A tyrosine on a target strand stands out among the mostly small or aliphatic residues of this site. The target is a peptidase S24/S26A/S26B/S26C domain-containing protein from Stenotrophomonas, and the binder is a 68-residue miniprotein. Every structure and every change in binding described here comes from computer prediction, with nothing measured experimentally.

Target sequence: MEAVSLGDCSAGERTGASVAYVSVKDDLNAPALEAGDVLLVDLGVTRWGYDGVYVVDINGEPVVRFVQDRGGGRLYVYCLSLMDQGQSLPCEAVSILAAAKAVTKTRRIA

Starting binder: QAFPSSSFSLFLPDEGGKEYRLSLRPAGESKEEALRRLEREYREYAKRNPELAEKAYRILRRVIDRMQ

The binder's first strand pairs with the target strand carrying Tyr21, while its second helix lies along the target's Ser18, Leu43, Asp57 and Pro62. Each mutant is made from, and compared with, the best design so far.

## A shorter side chain

What does L10V do in the binder's first strand? The mutant ranks lower. Leu10 rests against the target's Ala20, whereas the valine version has no reliable placement. Valine suits strands but may lack the reach needed here.

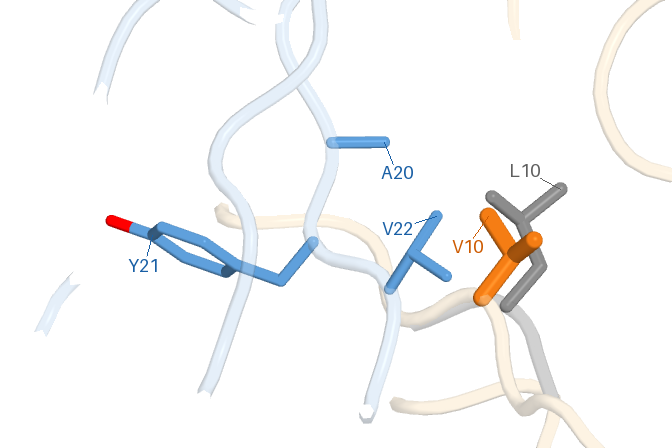
L10V near Ala20, Tyr21 and Val22, with the old side chain gray, the new one orange and target residues blue. Only one of the repeated predictions is pictured each time, with dashes for its possible hydrogen bonds; some don't hold up in repeat predictions, and the text doesn't count them.

## Serine to tryptophan

How does S9W fare? Computed binding goes down. Ser9 hydrogen-bonds to the target's Lys25 and pairs backbones with its Ser23. The mutant's position is uncertain, perhaps because the large ring crowds the paired strands.

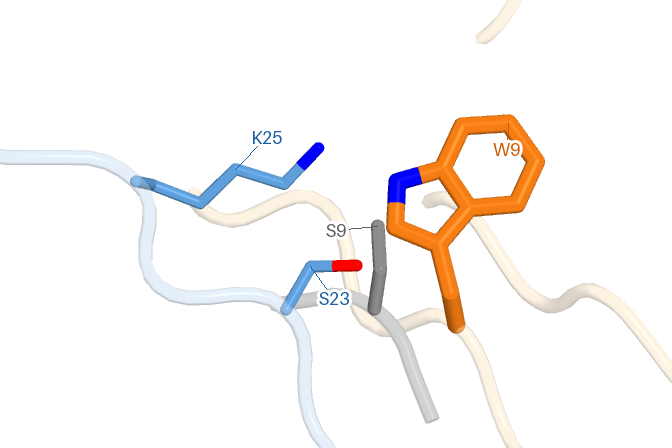
S9W overlaid on the earlier pose, beside the target's Ser23 and Lys25.

## An acid in the first strand

What follows from P13E? The predicted effect is negative. Pro13 only grazes the target's Val19 and Ala20, yet the glutamate mutant cannot be placed confidently. Such light contact does little to explain the loss.

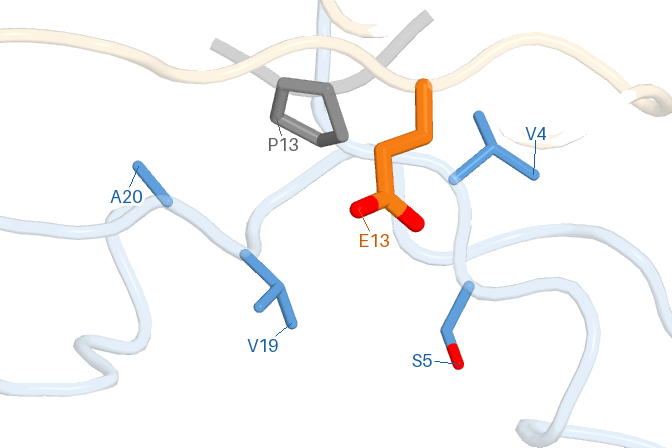
P13E with the target's Val4, Ser5, Val19 and Ala20.

## Near the N-terminus

Does A2W make a difference? The ranking is about the same, and the mutation is not kept. Neither alanine nor tryptophan in this loop makes lasting contact with the target.

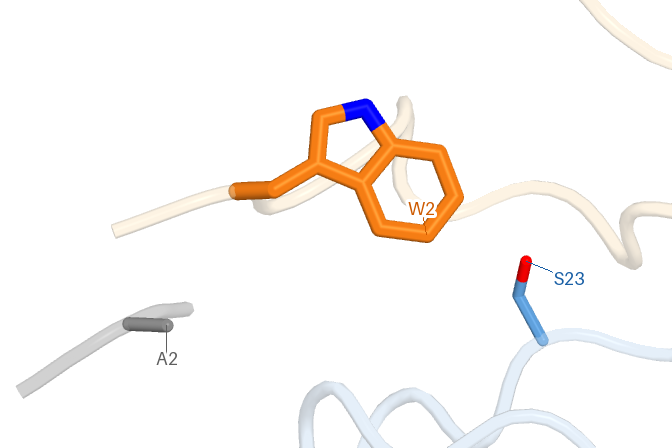
A2W near the target's Ser23, with the old binder overlaid on the new pose.

## Leucine to arginine

What about L12R? It is predicted to destabilize the complex. Leu12, in the first strand, just brushes the target's Ala20, and no dependable pose emerges with arginine. The charge might disturb the binder's own packing.

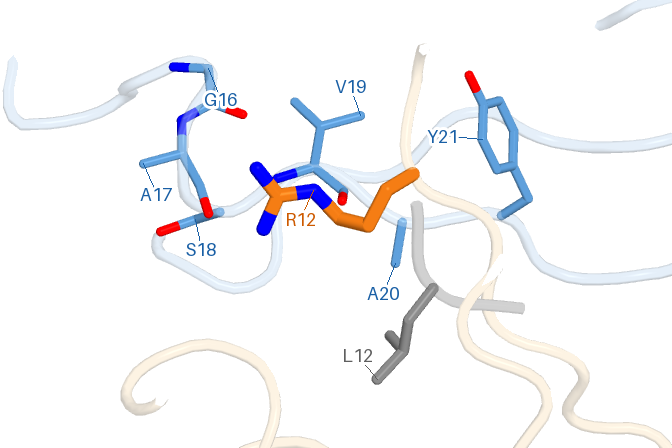
L12R overlaid on the earlier pose, alongside target residues Gly16 to Tyr21.

## A ring on the second helix

What happens with L52Y? The modelled interaction gets weaker. Leu52 sits against the target's Ser18 and Leu43, while the tyrosine version has no clear docking position. A rigid ring may fit this spot poorly.

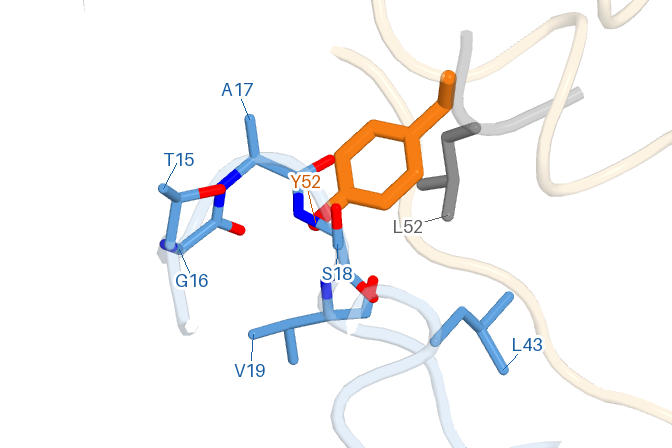
L52Y overlaid on the earlier pose, near the target's Ser18 and Leu43.

## Ring to flexible chain

How does F8M compare? It ranks lower. Phe8 reaches from a loop onto the target's Val22, Val55 and Pro62. Methionine is also hydrophobic but yields no trustworthy pose, suggesting that shape matters too.

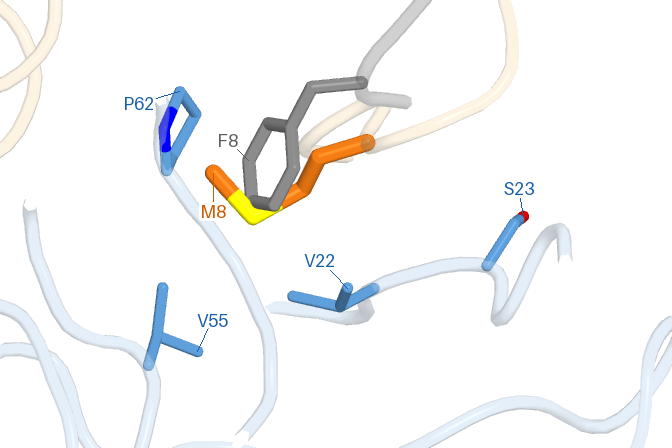
F8M with the target's Val22, Val55 and Pro62.

## Ring to positive charge

And F8R at the same position? Computed binding again goes down, with the binder's placement unresolved. Arginine plausibly cannot match the phenyl ring against the target's nonpolar Val22, Val55 and Pro62.

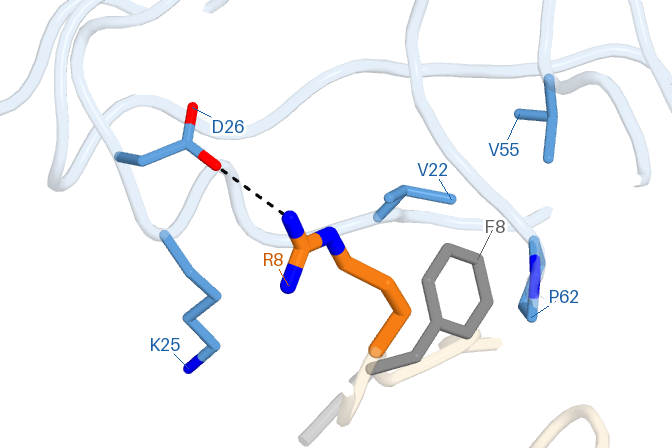
F8R among the target's Val22, Lys25, Asp26, Val55 and Pro62.

## Leucine to lysine

What does L52K bring? The predicted effect is negative, and no firm pose replaces leucine's packing against the target's Ser18 and Leu43. Together with L52Y, this suggests a preference for a compact aliphatic side chain.

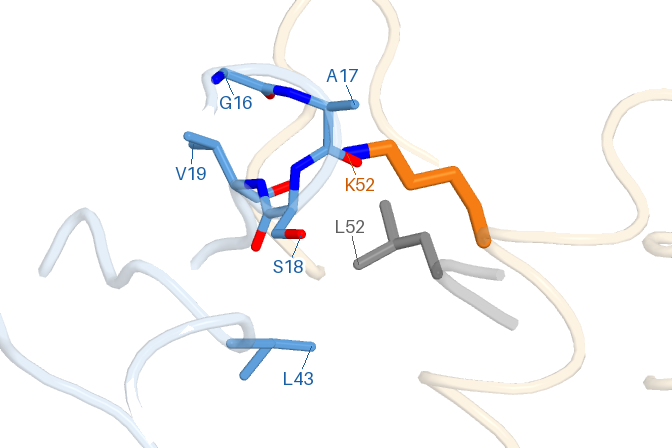
L52K overlaid on the earlier pose, near the target's Ser18 and Leu43.

## A base in the first strand

Where does P13R rank? It ranks lower, and its docking is uncertain. Since either charge does worse, proline may matter more for shaping the binder's backbone than for its faint touch on the target's Val19 and Ala20.

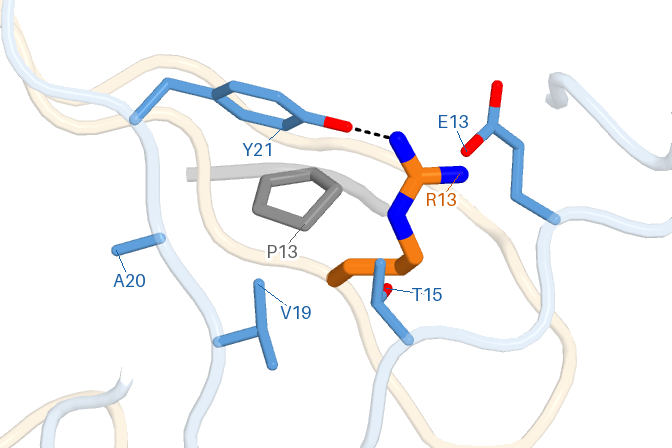
P13R with the target's Glu13, Thr15, Val19 and Ala20.

## Proline in a loop

What is the effect of N49P? The modelled interaction weakens. Asn49 hardly meets the target's Ala17, so contacts do not explain why the mutant lacks a reliable pose. Proline may strain the loop before the second helix.

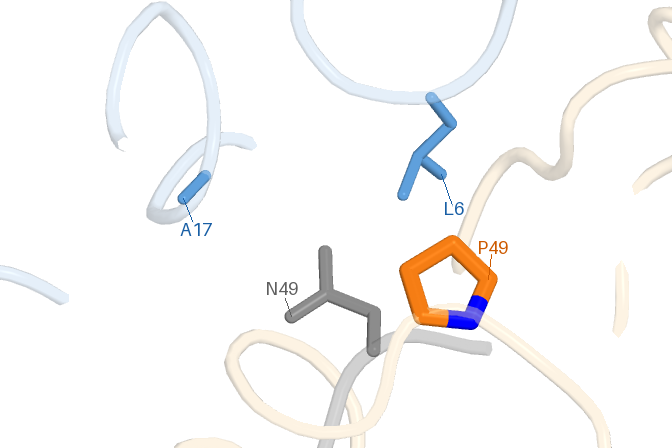
N49P near the target's Leu6 and Ala17.

## Leucine to aspartate

How does L10D perform? It is predicted to destabilize the complex, leaving no well-defined pose. Aspartate is short and charged, probably a poor substitute for leucine against the methyl group of the target's Ala20.

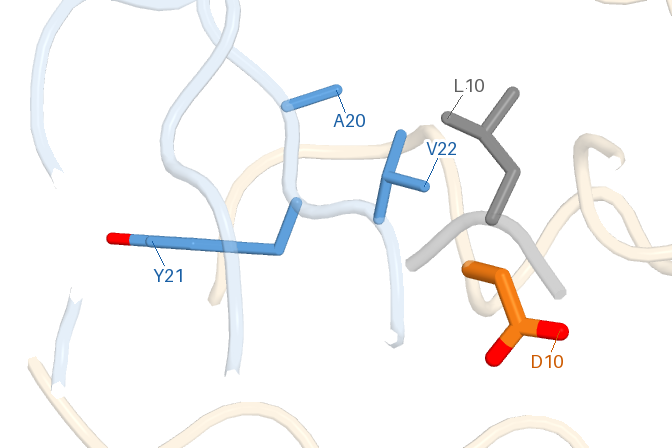
L10D overlaid on the earlier pose, beside the target's Ala20, Tyr21 and Val22.

## A longer side chain

Is L10R any different? Computed binding goes down here too, and the placement is doubtful. All three replacements suggest that packing on the target's Ala20 calls for both leucine's size and its nonpolar character.

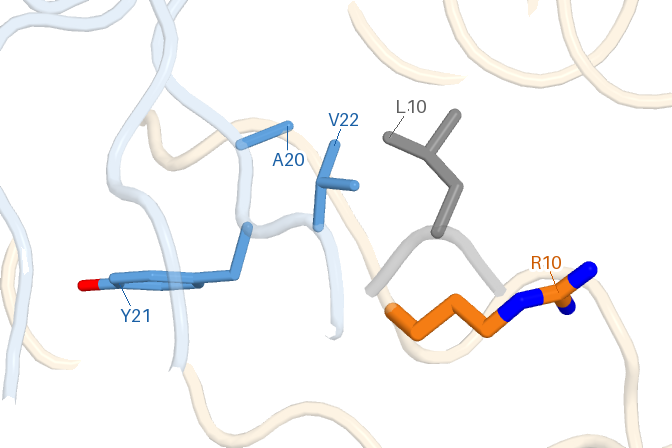
L10R overlaid on the earlier pose, beside the target's Ala20, Tyr21 and Val22.

## The end of the second helix

What comes of R66W? The mutant ranks lower. Arg66 lies along the target's Asn59, Gly60 and Glu61 and hydrogen-bonds to the Asn59 backbone. Tryptophan gives no convincing pose, perhaps because this polar, acidic area suits a flexible positive group.

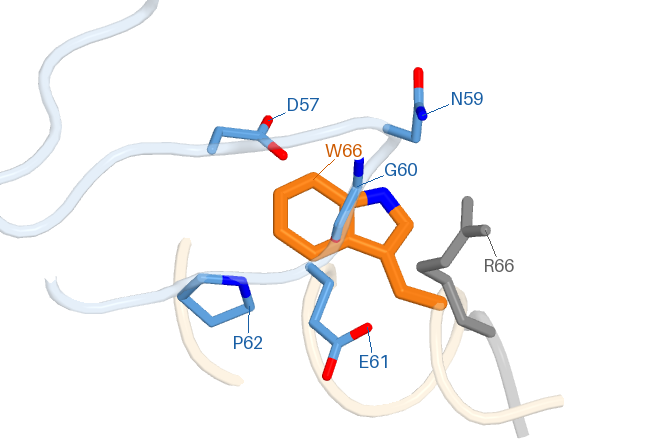
R66W overlaid on the earlier pose, with the target's Asp57 and Asn59 to Pro62.

## Lysine to leucine

What does K55L do on the second helix? The modelled interaction gets much stronger, making this the best design so far. Lys55 lay against the target's Ser18, Leu43 and Gly44, and leucine keeps the first two contacts. Removing a charge beside Leu43 probably helps.

The binder also shifts. Its Ile59 moves from the target's Pro62 to Leu43, its Arg66 exchanges the Asn59 hydrogen bond for a salt bridge with Asp57, and its Ser9 loses the bond to Lys25. The gain may partly reflect this rearrangement.

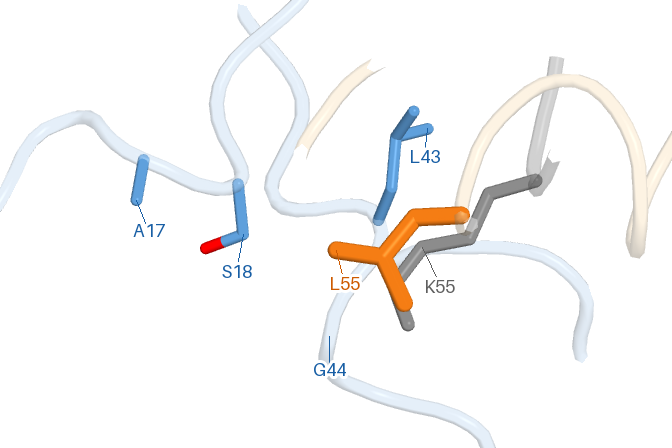
K55L with the target's Ala17, Ser18, Leu43 and Gly44.

## Proline to glutamate

What happens when P26E joins K55L? Computed binding goes up, and the mutation is carried forward. Neither residue at this loop position touches the target consistently, so contacts leave the gain unexplained.

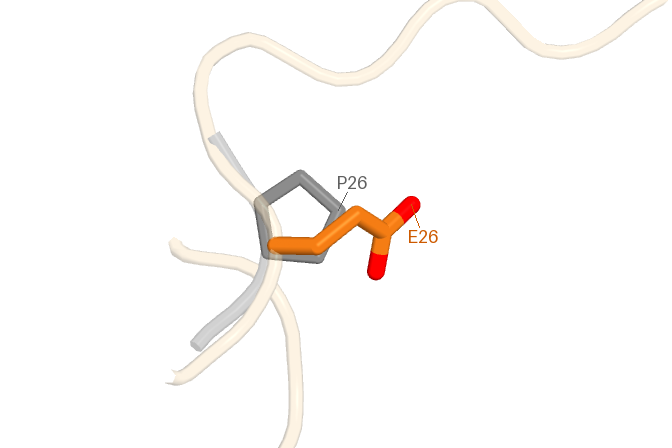
P26E, with no target residue close enough to be drawn.

## A shorter acid

How does E19D fare in K55L+P26E? The predicted effect is neutral, so glutamate stays. In the best design so far, the binder's Glu19, on its second strand, only skims the target's Tyr21, and aspartate does likewise.

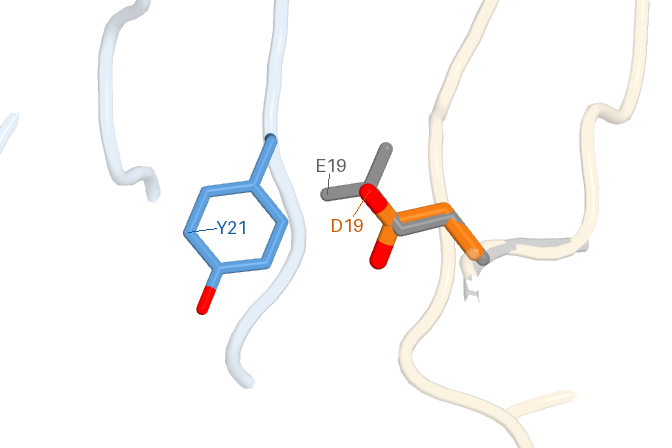
E19D beside the target's Tyr21.

## Acid to leucine

And E19L on that same design? It is predicted to stabilize the complex and is kept. Leucine packs against the target's Tyr21, which both acids merely graze. A nonpolar side chain likely suits the aromatic ring better.

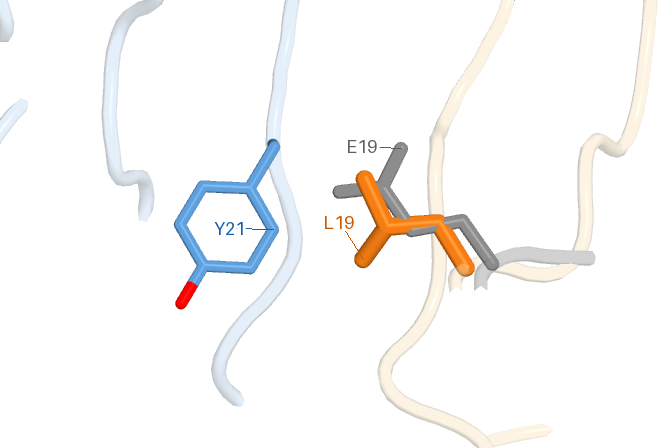
E19L beside the target's Tyr21.

## Phenylalanine to proline

Does F3P change anything in K55L+P26E+E19L? Computed binding is essentially unchanged, and the mutation is left out. Both residues in this N-terminal loop lack stable contact with the target.

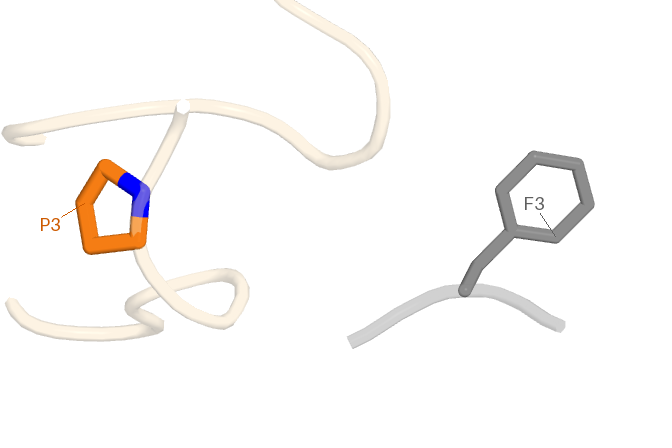
F3P, with the old binder overlaid on the new pose and no target residue near enough to draw.

## What this target wants

The best design overall is K55L+P26E+E19L, which ranks far higher than the start and has a confidently predicted interface.

Final binder: QAFPSSSFSLFLPDEGGKLYRLSLREAGESKEEALRRLEREYREYAKRNPELAELAYRILRRVIDRMQ

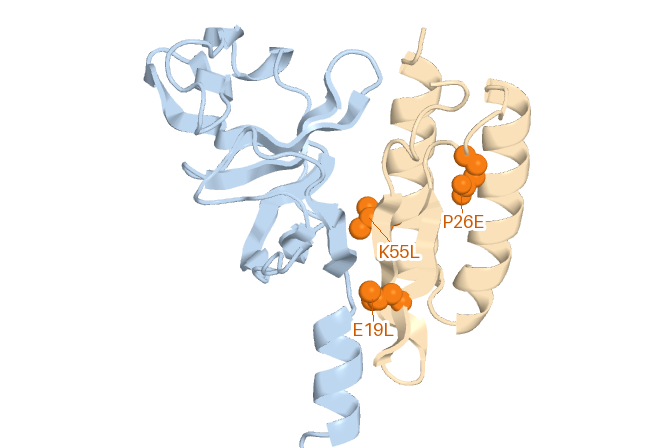
The final complex, with the target pale blue, the binder pale orange and the mutated side chains as orange spheres.

The predictions favor a paired strand surrounded by well-fitted hydrophobic side chains. The binder's Phe11 makes a backbone hydrogen bond with the target's Tyr21 and, together with Leu19, packs against it. Position 8 favors phenylalanine against the target's Val22, Val55 and Pro62. Position 10 favors leucine, which in the final design meets the target's Leu43.

On the second helix, the predictions favor leucines at 52 and 55, both ending up against the target's Ser18. The binder's Ile59 covers the target's Leu43 and Leu97, and its Val63 meets Pro62, Leu97 and their neighbors. Two binder arginines supply polar contacts: Arg62 bonds to the target's Ser95 and Ile96 backbone, and Arg66 pairs with its Asp57. Of these last four binder positions, only 66 is tested by mutation.

The predictions argue against charges at binder positions 8, 10, 12, 13, 52 and 55, large rings at 9, 52 and 66, and proline at 49. Even the mild swaps F8M and L10V rank lower. Away from the interface, glutamate is favored over proline at 26, while the changes tried at 2 and 3 make little predicted difference.